Editing a nanobody against a pyridoxamine 5'-phosphate oxidase domain protein

The target is a pyridoxamine 5'-phosphate oxidase N-terminal domain-containing protein from Actinomycetes.

Target sequence: MTAEVLKNAENPKGTSAFIFSQTAPGPTQPWGWAENLLKSASTYWLVTTSPDGRPHSRPLWGIWQRNTFWFSSQNRCGEFLKVNPRASVNLQVGEDVVMVEGSCSRVIGDDINVLAEGVGVKYDWELSVSEDRVHTRFGQSAPVFRLNPERIYGWAGIAGWESATRWDFPQS

Starting nanobody, numbered sequentially along the chain: QLQLVESGGGLVQAGGSMRLSCAASRNIADFNMGWHRQAPGKQRELVAKIGISITEYADSVKGRFTISRDNTKNTVYLQMNSLKVEDTAVYYCAAFDISSKEKYWGQGTQVTVSS

Predicted starting complex, target first:
Amino acid sequence: MTAEVLKNAENPKGTSAFIFSQTAPGPTQPWGWAENLLKSASTYWLVTTSPDGRPHSRPLWGIWQRNTFWFSSQNRCGEFLKVNPRASVNLQVGEDVVMVEGSCSRVIGDDINVLAEGVGVKYDWELSVSEDRVHTRFGQSAPVFRLNPERIYGWAGIAGWESATRWDFPQS
Amino acid sequence: QLQLVESGGGLVQAGGSMRLSCAASRNIADFNMGWHRQAPGKQRELVAKIGISITEYADSVKGRFTISRDNTKNTVYLQMNSLKVEDTAVYYCAAFDISSKEKYWGQGTQVTVSS
């Protein structure tokens, strides 16, 4: 069994994240809270690194499934990820925040349908699959990527910064 | 609940230009917005749609029409250039709420292109 399969079968355990000035652990957010935000957020911000080390951030659509983040993106992001596959994906809904750190890989074959079908349902935007890319109804196309999480941080605005929680995902 | 009100339609000569507006009753930042049209005796068809980082156009209008949005004014626009008689239709604003998956329609505005 791969580490990815084992990760998908078990919810990650949350521990206090000392992101703010606190010096003692506080109550954690349950994983279901973070997972619901990852599934339901409309816009995500992807951060990649250019070959010369410059951070690059852009908004995009995405699908959370199989404990990974699926997205498509044109040219520039794909070229940066070839050199440095490390990335983050961040979201905010109201005052609630989730931040994902991990590594990206290009998706080929049947798994492209995870994104194509997900975007169709979530965003009402028709995508077809050919040549290991997704295609819009009127001819735009893009490669598909997945971000495999290594760690996730989150906090709920109503619960305050002391609720900051970290979830670690085992690496193989 | 979202209400959409179109304006800017009317009569225009072929080759002319016209700008349609769609005012939304609340914030539309998390909506996919679009314009559809229905010519007499025809089915309603997609003209253009706009998401956060992507726009799409029907082949019949590509290069002539431009969809845009101003989220600070809760308004979506359709700039129509090089109009043809075939563009004559009732134009409808549409919205898709990404979170609830609800769809909303305006009442429509008539565009008539004379030769």
């Amino acid at each position: 069994m791969t580490a990815e399969v084992l990760k998908n079968a078990e919810n990650p355990k949350g521990t206090s994240a000392f992101i703010f000035s606190q010096t003692a652990p506080g109550p954690t957010q349950p994983w279901g809270w973070a997972e619901n935000l990852l599934k339901s957020a409309s816009t995500y911000w992807l951060v990649t690194t250019s070959p010369d080390g410059r951070p690059h951030s852009r908004p995009l659509w995405g699908i959370w499934q199989r404990n990974t983040f699926w997205f498509s993106s044109q040219n520039r992001c794909g070229e940066f990820l070839k050199v440095n596959p490390r990335a983050s994906v961040n979201l905010q809904v109201g005052e609630d925040v989730v931040m994902v750190e991990g590594s990206c890989s290009r998706v080929i074959g049947d798994d492209i349908n995870v994104l194509a079908e997900g975007v169709g349902v979530k965003y009402d935007w028709e995508l077809s699959v050919s040549e290991d890319r997704v295609h819009t109804r009127f001819g735009q196309s893009a490669p598909v990527f997945r971000l495999n999480p290594e760690r996730i941080y989150g906090w709920a605005g109503i619960a305050g910064w002391e609720s900051a929680t970290r979830w670690d995902f085992p690496q193989s | 609940q979202l209400q959409l009100v179109e304006s800017g339609g009317g009569l225009v000569q072929a080759g002319g230009s016209m700008r349609l507006s769609c005012a939304a009753s609340r914030n539309i930042a998390d909506f996919n917005m679009g314009w559809h049209r229905q010519a007499p005796g025809k089915q309603r068809e997609l003209v253009a749609k706009i998401g956060i980082s992507i726009t799409e156009y029907a082949d019949s209008v590509k290069g002539r029409f431009t969809i845009s949005r101003d989220n600070t004014k809760n308004t979506v626009y359709l700039q129509m250039n090089s109009l043809k008689v075939e563009d004559t239709a009732v134009y409808y604003c549409a919205a898709f709420d990404i979170s609830s998956k609800e769809k909303y329609w305006g009442q429509g505005t008539q565009v008539t292109v004379s030769s």

Every structure here, and every gain, loss or tie in binding, is a computational estimate rather than a measurement.

1. In which direction do the nanobody edits Asn32→Met and Lys101→Val shift affinity? Prediction: Downward; affinity likely drops sharply. In the starting design, the first parent, Asn32 in CDR1 lies against target Trp61 and Trp125 and hydrogen-bonds to the Tyr123 backbone, while Lys101 in CDR3 touches target Val121. The variant cannot be placed reliably; methionine may be too long and nonpolar for this spot.

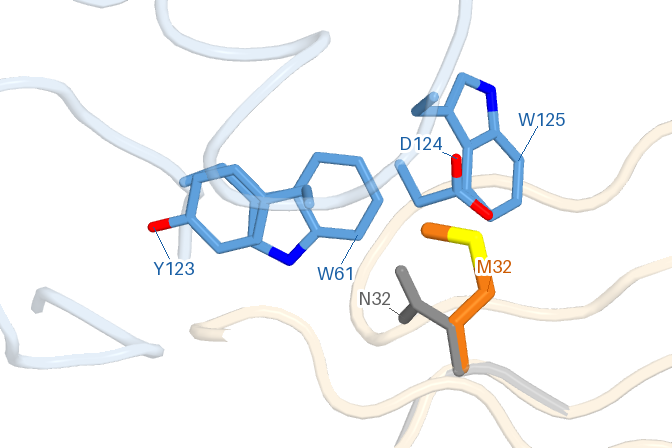
Asn32→Met on the parent's pose, with the old side chain gray, the new one orange, and target Trp61, Tyr123, Asp124 and Trp125 blue. Only one of the repeated predictions is pictured each time, with dashes for its possible hydrogen bonds; a bond that most other predictions lack is treated as absent in the text.

2. Consider Glu56→Asp with Ile98→Leu. Do they raise, lower or preserve binding? Prediction: They roughly preserve it, and the parent stays. In CDR2, the shorter Asp56 leaves target Trp125, keeps a hydrogen bond to Thr136, and adds others to Gln140 and the Phe138 backbone. Leu98 in CDR3 meets target Ser42 and Tyr123 as isoleucine does. Binder Asp30 loses its bond to target Ser42, so gains and losses may cancel.

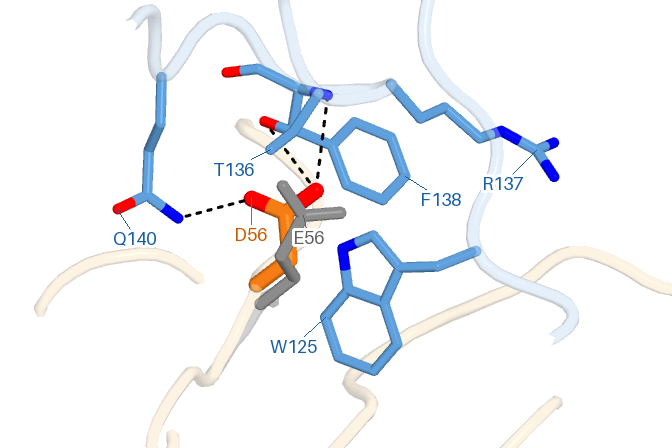
Glu56→Asp beside target Trp125, Thr136, Phe138 and Gln140.

3. Is Gly51→Tyr with Ala58→Val neutral for binding? Prediction: No, it is strongly detrimental. Both CDR2 residues make only glancing contact in the parent, Gly51 with target Trp61 and Trp125, and Ala58 with target Phe138. No dependable complex emerges, perhaps because a ring cannot fit in glycine's space.

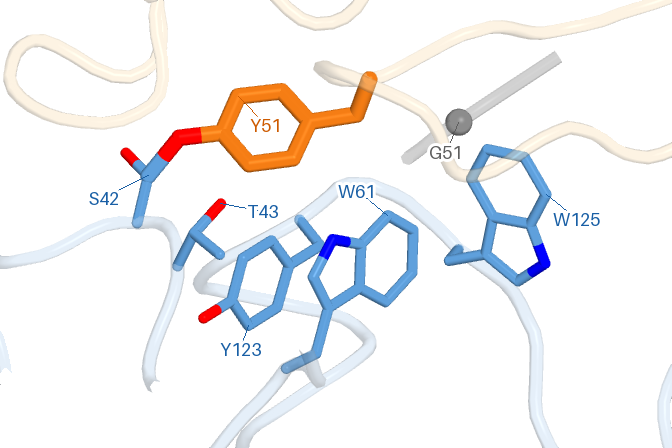
Gly51→Tyr near target Trp61, Tyr123 and Trp125.

4. Which way does affinity move with Lys49→Val and Ile54→Trp? Prediction: Downward, probably by a lot. In the parent's CDR2, both residues rest on target Trp125, and Ile54 also reaches target Trp61 and Gln140. The variant's placement is uncertain, but shortening one side chain and enlarging the other could spoil the fit around the target's tryptophans.

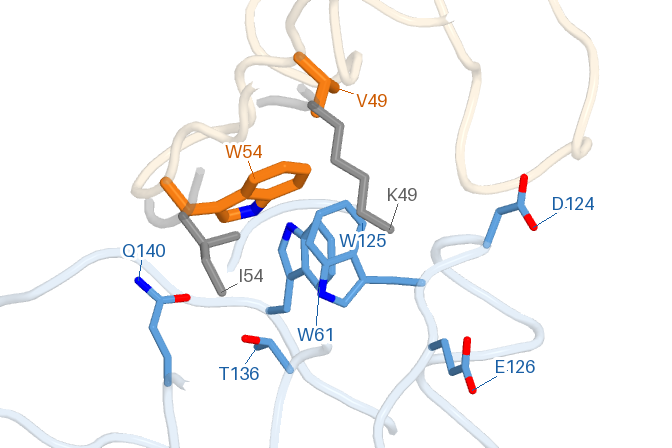
Ile54→Trp and Lys49→Val with target Trp61, Trp125 and Gln140.

5. Take Asn32→Ser with Phe96→Leu. Is binding raised, lowered or preserved? Prediction: Lowered. The parent's Phe96, in CDR3, lies against target Tyr123 and Asp124, the stretch that binder Asn32 also holds. Losing the flat ring may cost packing, but without a trustworthy model the two edits cannot be separated.

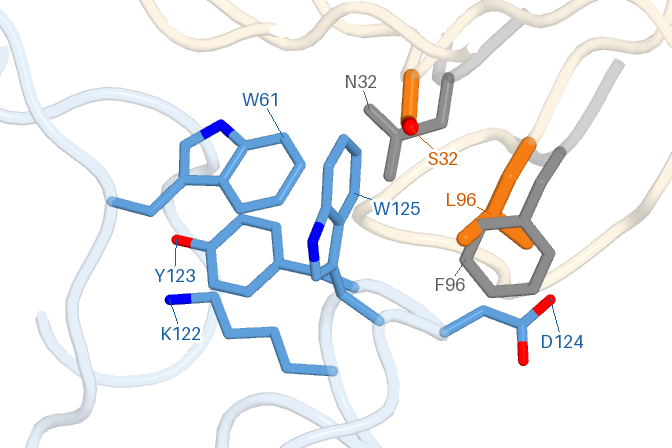
Phe96→Leu and Asn32→Ser with target Trp61, Tyr123 and Asp124.

6. Are Asn32→Phe and Tyr57→Ile neutral together? Prediction: No, they are very harmful to binding. Tyr57 in CDR2 only grazes target Phe138, whereas binder Asn32 sits against target Trp61 and Trp125. The variant finds no settled position. A phenyl ring plausibly crowds those tryptophans, and it cannot replace asparagine's hydrogen bond.

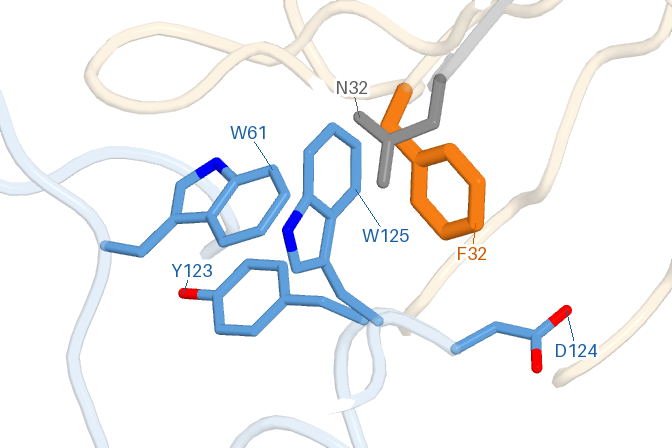
Asn32→Phe among target Trp61, Tyr123 and Trp125.

7. In which direction do Ile52→Asn and Phe96→Val shift affinity? Prediction: Downward; it likely falls steeply. Ile52 in CDR2 covers target Thr43 and Trp61, and binder Phe96 covers target Tyr123 and Asp124. Both edits remove nonpolar surface, which may be why no convincing complex is found.

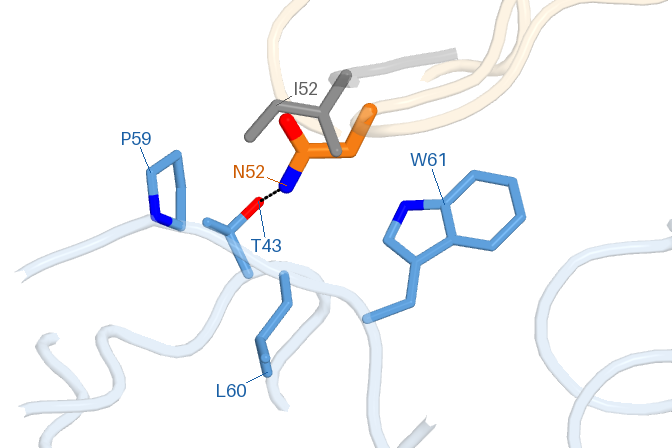
Ile52→Asn facing target Thr43, Pro59, Leu60 and Trp61.

8. Consider Glu56→Asp with Phe96→Tyr. Do they raise, lower or preserve binding? Prediction: They raise it, and this variant becomes the parent. Asp56 gives up target Trp125 but keeps the Thr136 hydrogen bond and adds bonds to the Arg137 and Phe138 backbone. Tyr96 retains the ring's packing and gains a hydrogen bond to the backbone of target Lys122. Either edit could contribute, since neither is tested alone.

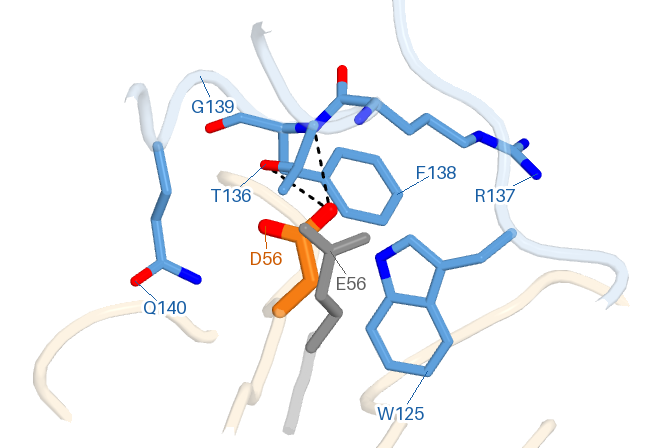
Glu56→Asp beside target Thr136, Arg137 and Phe138.

9. Is Asp56→Tyr with Tyr57→Ala a neutral change? Prediction: No, binding suffers greatly. The edits remove the carboxylate that holds target Thr136 through Phe138, along with the binder's neighbouring ring. The bound arrangement is unresolved, but tyrosine seems too bulky to reproduce aspartate's close polar contacts.

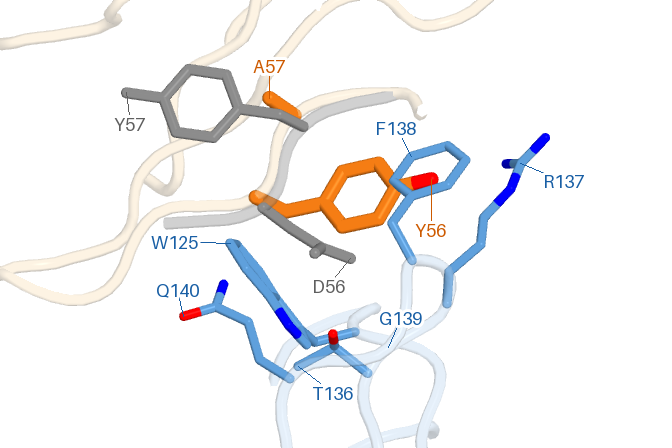
Asp56→Tyr and Tyr57→Ala on the parent's pose, with target Thr136, Arg137 and Phe138.

10. Where does affinity go with Asp56→Ile and Lys103→Tyr? Prediction: Downward, likely by a wide margin. Isoleucine's side chain cannot hydrogen-bond to target Thr136 or the adjoining backbone, and tyrosine cannot replace the salt bridge from Lys103 in CDR3 to target Asp124. Either loss might explain why the variant has no clear placement.

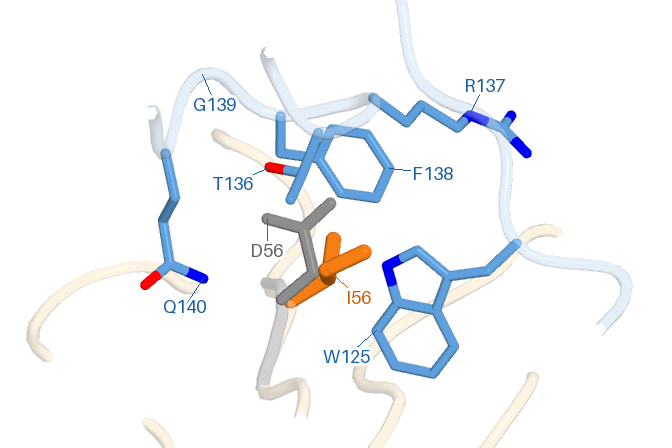
Asp56→Ile on the parent's pose, with target Thr136, Arg137 and Phe138.

11. Take Asp30→Tyr with Ile52→Leu. Does binding rise, fall or hold? Prediction: It falls. Asp30 in CDR1 hydrogen-bonds to target Ser42, whereas Tyr30 merely brushes target Thr43. Leu52 keeps isoleucine's contacts with target Pro59, Leu60 and Trp61 but loses Thr43. The missing bond and the altered branching may both matter.

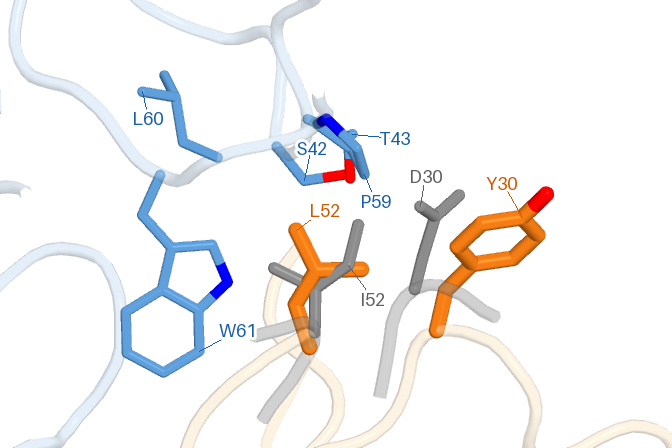
Ile52→Leu and Asp30→Tyr with target Ser42, Thr43 and Trp61.

12. Are Asn32→Ser and Lys103→Arg neutral for binding? Prediction: No, they are beneficial, and both pass into the new parent. Ser32 stays against target Trp61 and hydrogen-bonds to Trp125 instead of the Tyr123 backbone. Arg103 keeps the salt bridge to target Asp124, whose backbone gains a bond from binder Lys49, although binder Tyr96 loses its bond to target Lys122. Serine thus appears acceptable, suggesting that Leu96 or the different background accounts for variant 5.

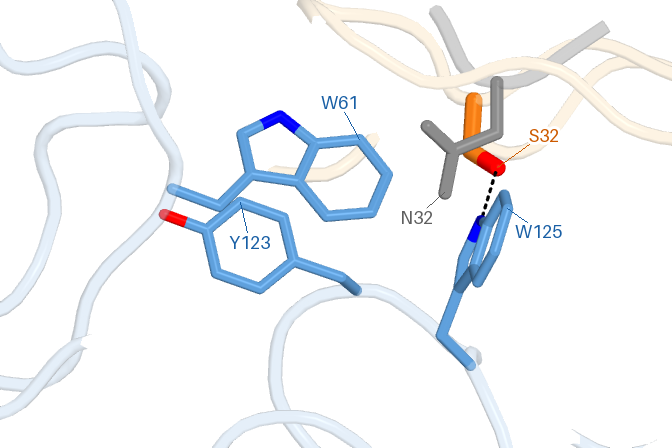
Asn32→Ser among target Trp61, Tyr123 and Trp125.

13. Which way do Ala29→Val and Ile98→Leu shift affinity? Prediction: Downward; a large drop is expected. In CDR1, Val29 loses alanine's faint contact with target Thr43. Leu98 keeps target Ser42 and Tyr123 but misses Trp61 and Lys122, and binder Ser32 loses its bond to target Trp125. Leu98 also appears in the neutral variant 2, so it cannot simply take the blame.

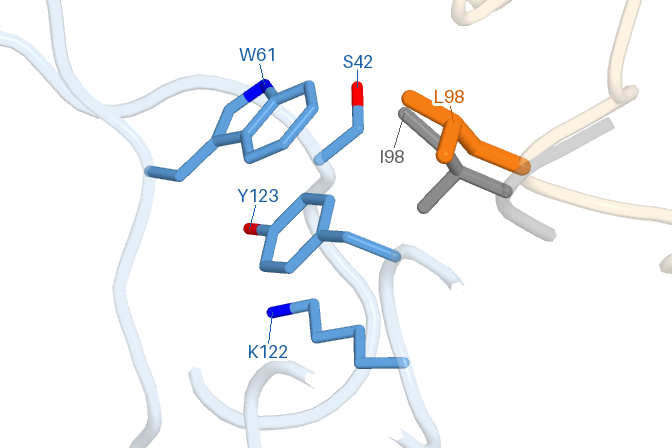
Ile98→Leu with target Ser42, Trp61, Lys122 and Tyr123.

14. Consider Ile52→Tyr with Ala58→Tyr. Do they raise, lower or preserve binding? Prediction: They lower it greatly. Tyr52 keeps target Pro59 and Trp61 but loses Thr43 and Leu60, while Tyr58 trades packing against target Phe138 for a marginal contact with Arg137. Other binder residues reach Phe138, yet binder Ser32 loses its contacts with both target tryptophans, suggesting that the added bulk shifts the interface.

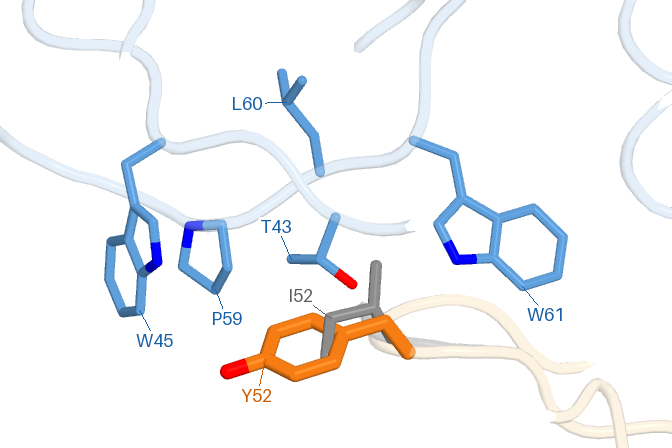
Ile52→Tyr facing target Thr43, Pro59, Leu60 and Trp61.

15. Is Ile54→Tyr with Asp56→Thr neutral? Prediction: No, it severely weakens binding. Both parent residues touch target Trp125, and the variant yields no reliable structure. Tyrosine may be oversized at 54, as tryptophan may be, and threonine probably cannot match aspartate's hydrogen bonds to target Thr136 through Phe138.

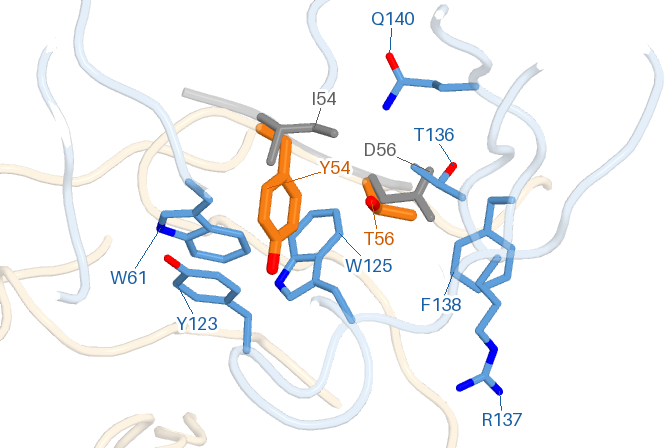
Asp56→Thr and Ile54→Tyr on the parent's pose, with target Trp61, Trp125, Thr136 and Phe138.

16. In which direction do Ile54→Gly and Arg103→Tyr move affinity? Prediction: Downward; it likely plunges. Glycine removes the side chain resting on target Trp125, and tyrosine removes the charge paired with target Asp124. How this variant would sit is unclear, and either loss could be responsible.

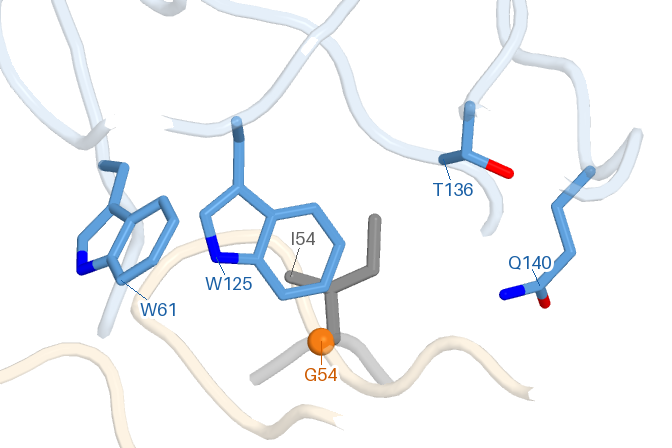
Ile54→Gly on the parent's pose, with target Trp61, Trp125 and Gln140.

17. Take Asp56→Leu with Arg103→Lys. Is binding raised, lowered or preserved? Prediction: Lowered substantially. No credible complex is available to inspect. Lys103 pairs with target Asp124 in earlier parents, so suspicion falls, without proof, on Leu56, which offers only hydrocarbon to target Thr136 and the neighbouring backbone.

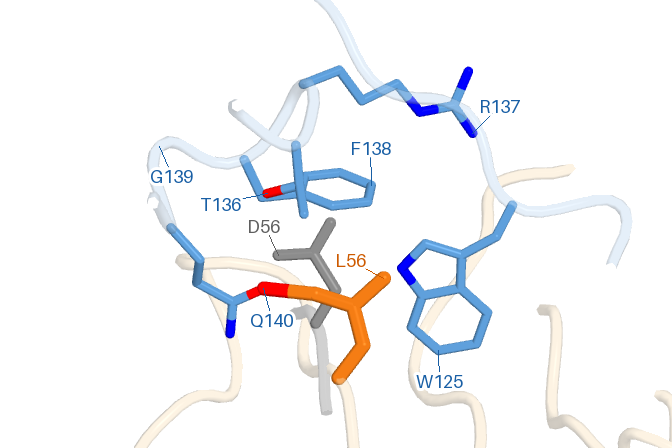
Asp56→Leu beside target Thr136, Arg137 and Phe138.

18. Are Phe31→Ser and Met33→Val neutral for binding? Prediction: No, they are beneficial, and both are kept. Neither CDR1 position touches the target consistently, before or after. Between them, Ser32 now packs against target Trp125 and moves its hydrogen bond to the Tyr123 backbone. Binder Asp56 gains a bond to target Gln140 while leaving Trp125, and binder Ile52 leaves target Pro59. The loop may settle differently, but the contacts do not clearly explain the gain.

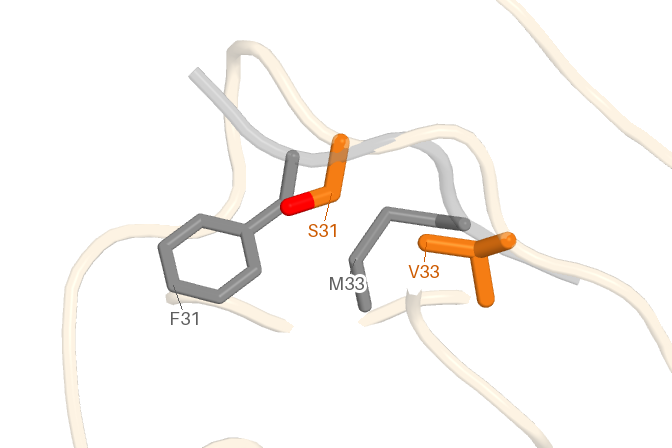
Phe31→Ser and Met33→Val, with no target residue near enough to draw.

Variant 18 is the best overall, predicted to be far better than the start. It carries Phe31→Ser, Asn32→Ser, Met33→Val, Glu56→Asp, Phe96→Tyr and Lys103→Arg.

Final sequence: QLQLVESGGGLVQAGGSMRLSCAASRNIADSSVGWHRQAPGKQRELVAKIGISITDYADSVKGRFTISRDNTKNTVYLQMNSLKVEDTAVYYCAAYDISSKERYWGQGTQVTVSS

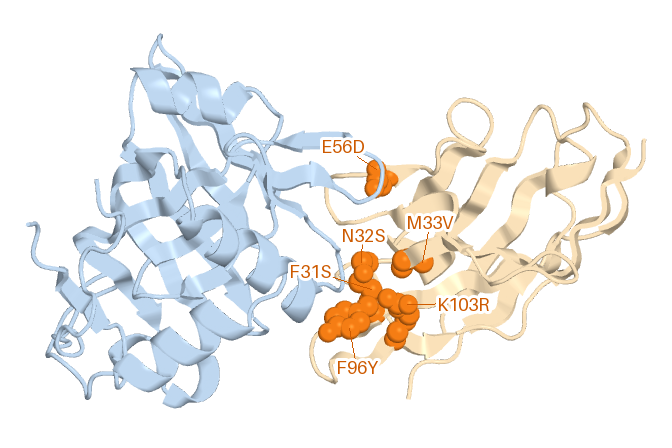
The final complex, with the target pale blue, the nanobody pale orange, and side chains that differ from the start as orange spheres.

The predictions favor a binder that surrounds target Trp61 and Trp125 without crowding them: a small polar residue at 32, glycine at 51, isoleucines at 52 and 54, and lysine at 49. They favor aspartate at 56 for hydrogen bonds along target Thr136 to Gln140, with binder Leu46 and Ala58 against target Phe138. Target Tyr123 and Asp124 are best served by a ring at binder position 96, isoleucine at 98 and a positive charge at 103, while binder Asp30 holds target Ser42. Smaller residues at 31 and 33 may help indirectly.

Because the edits come in pairs, single-position preferences remain inferences. Within that limit, the predictions disfavor bulk at 32 or 51, aromatic rings at 52 or 54, and any loss of the acid at 56, the ring at 96 or the charge at 103.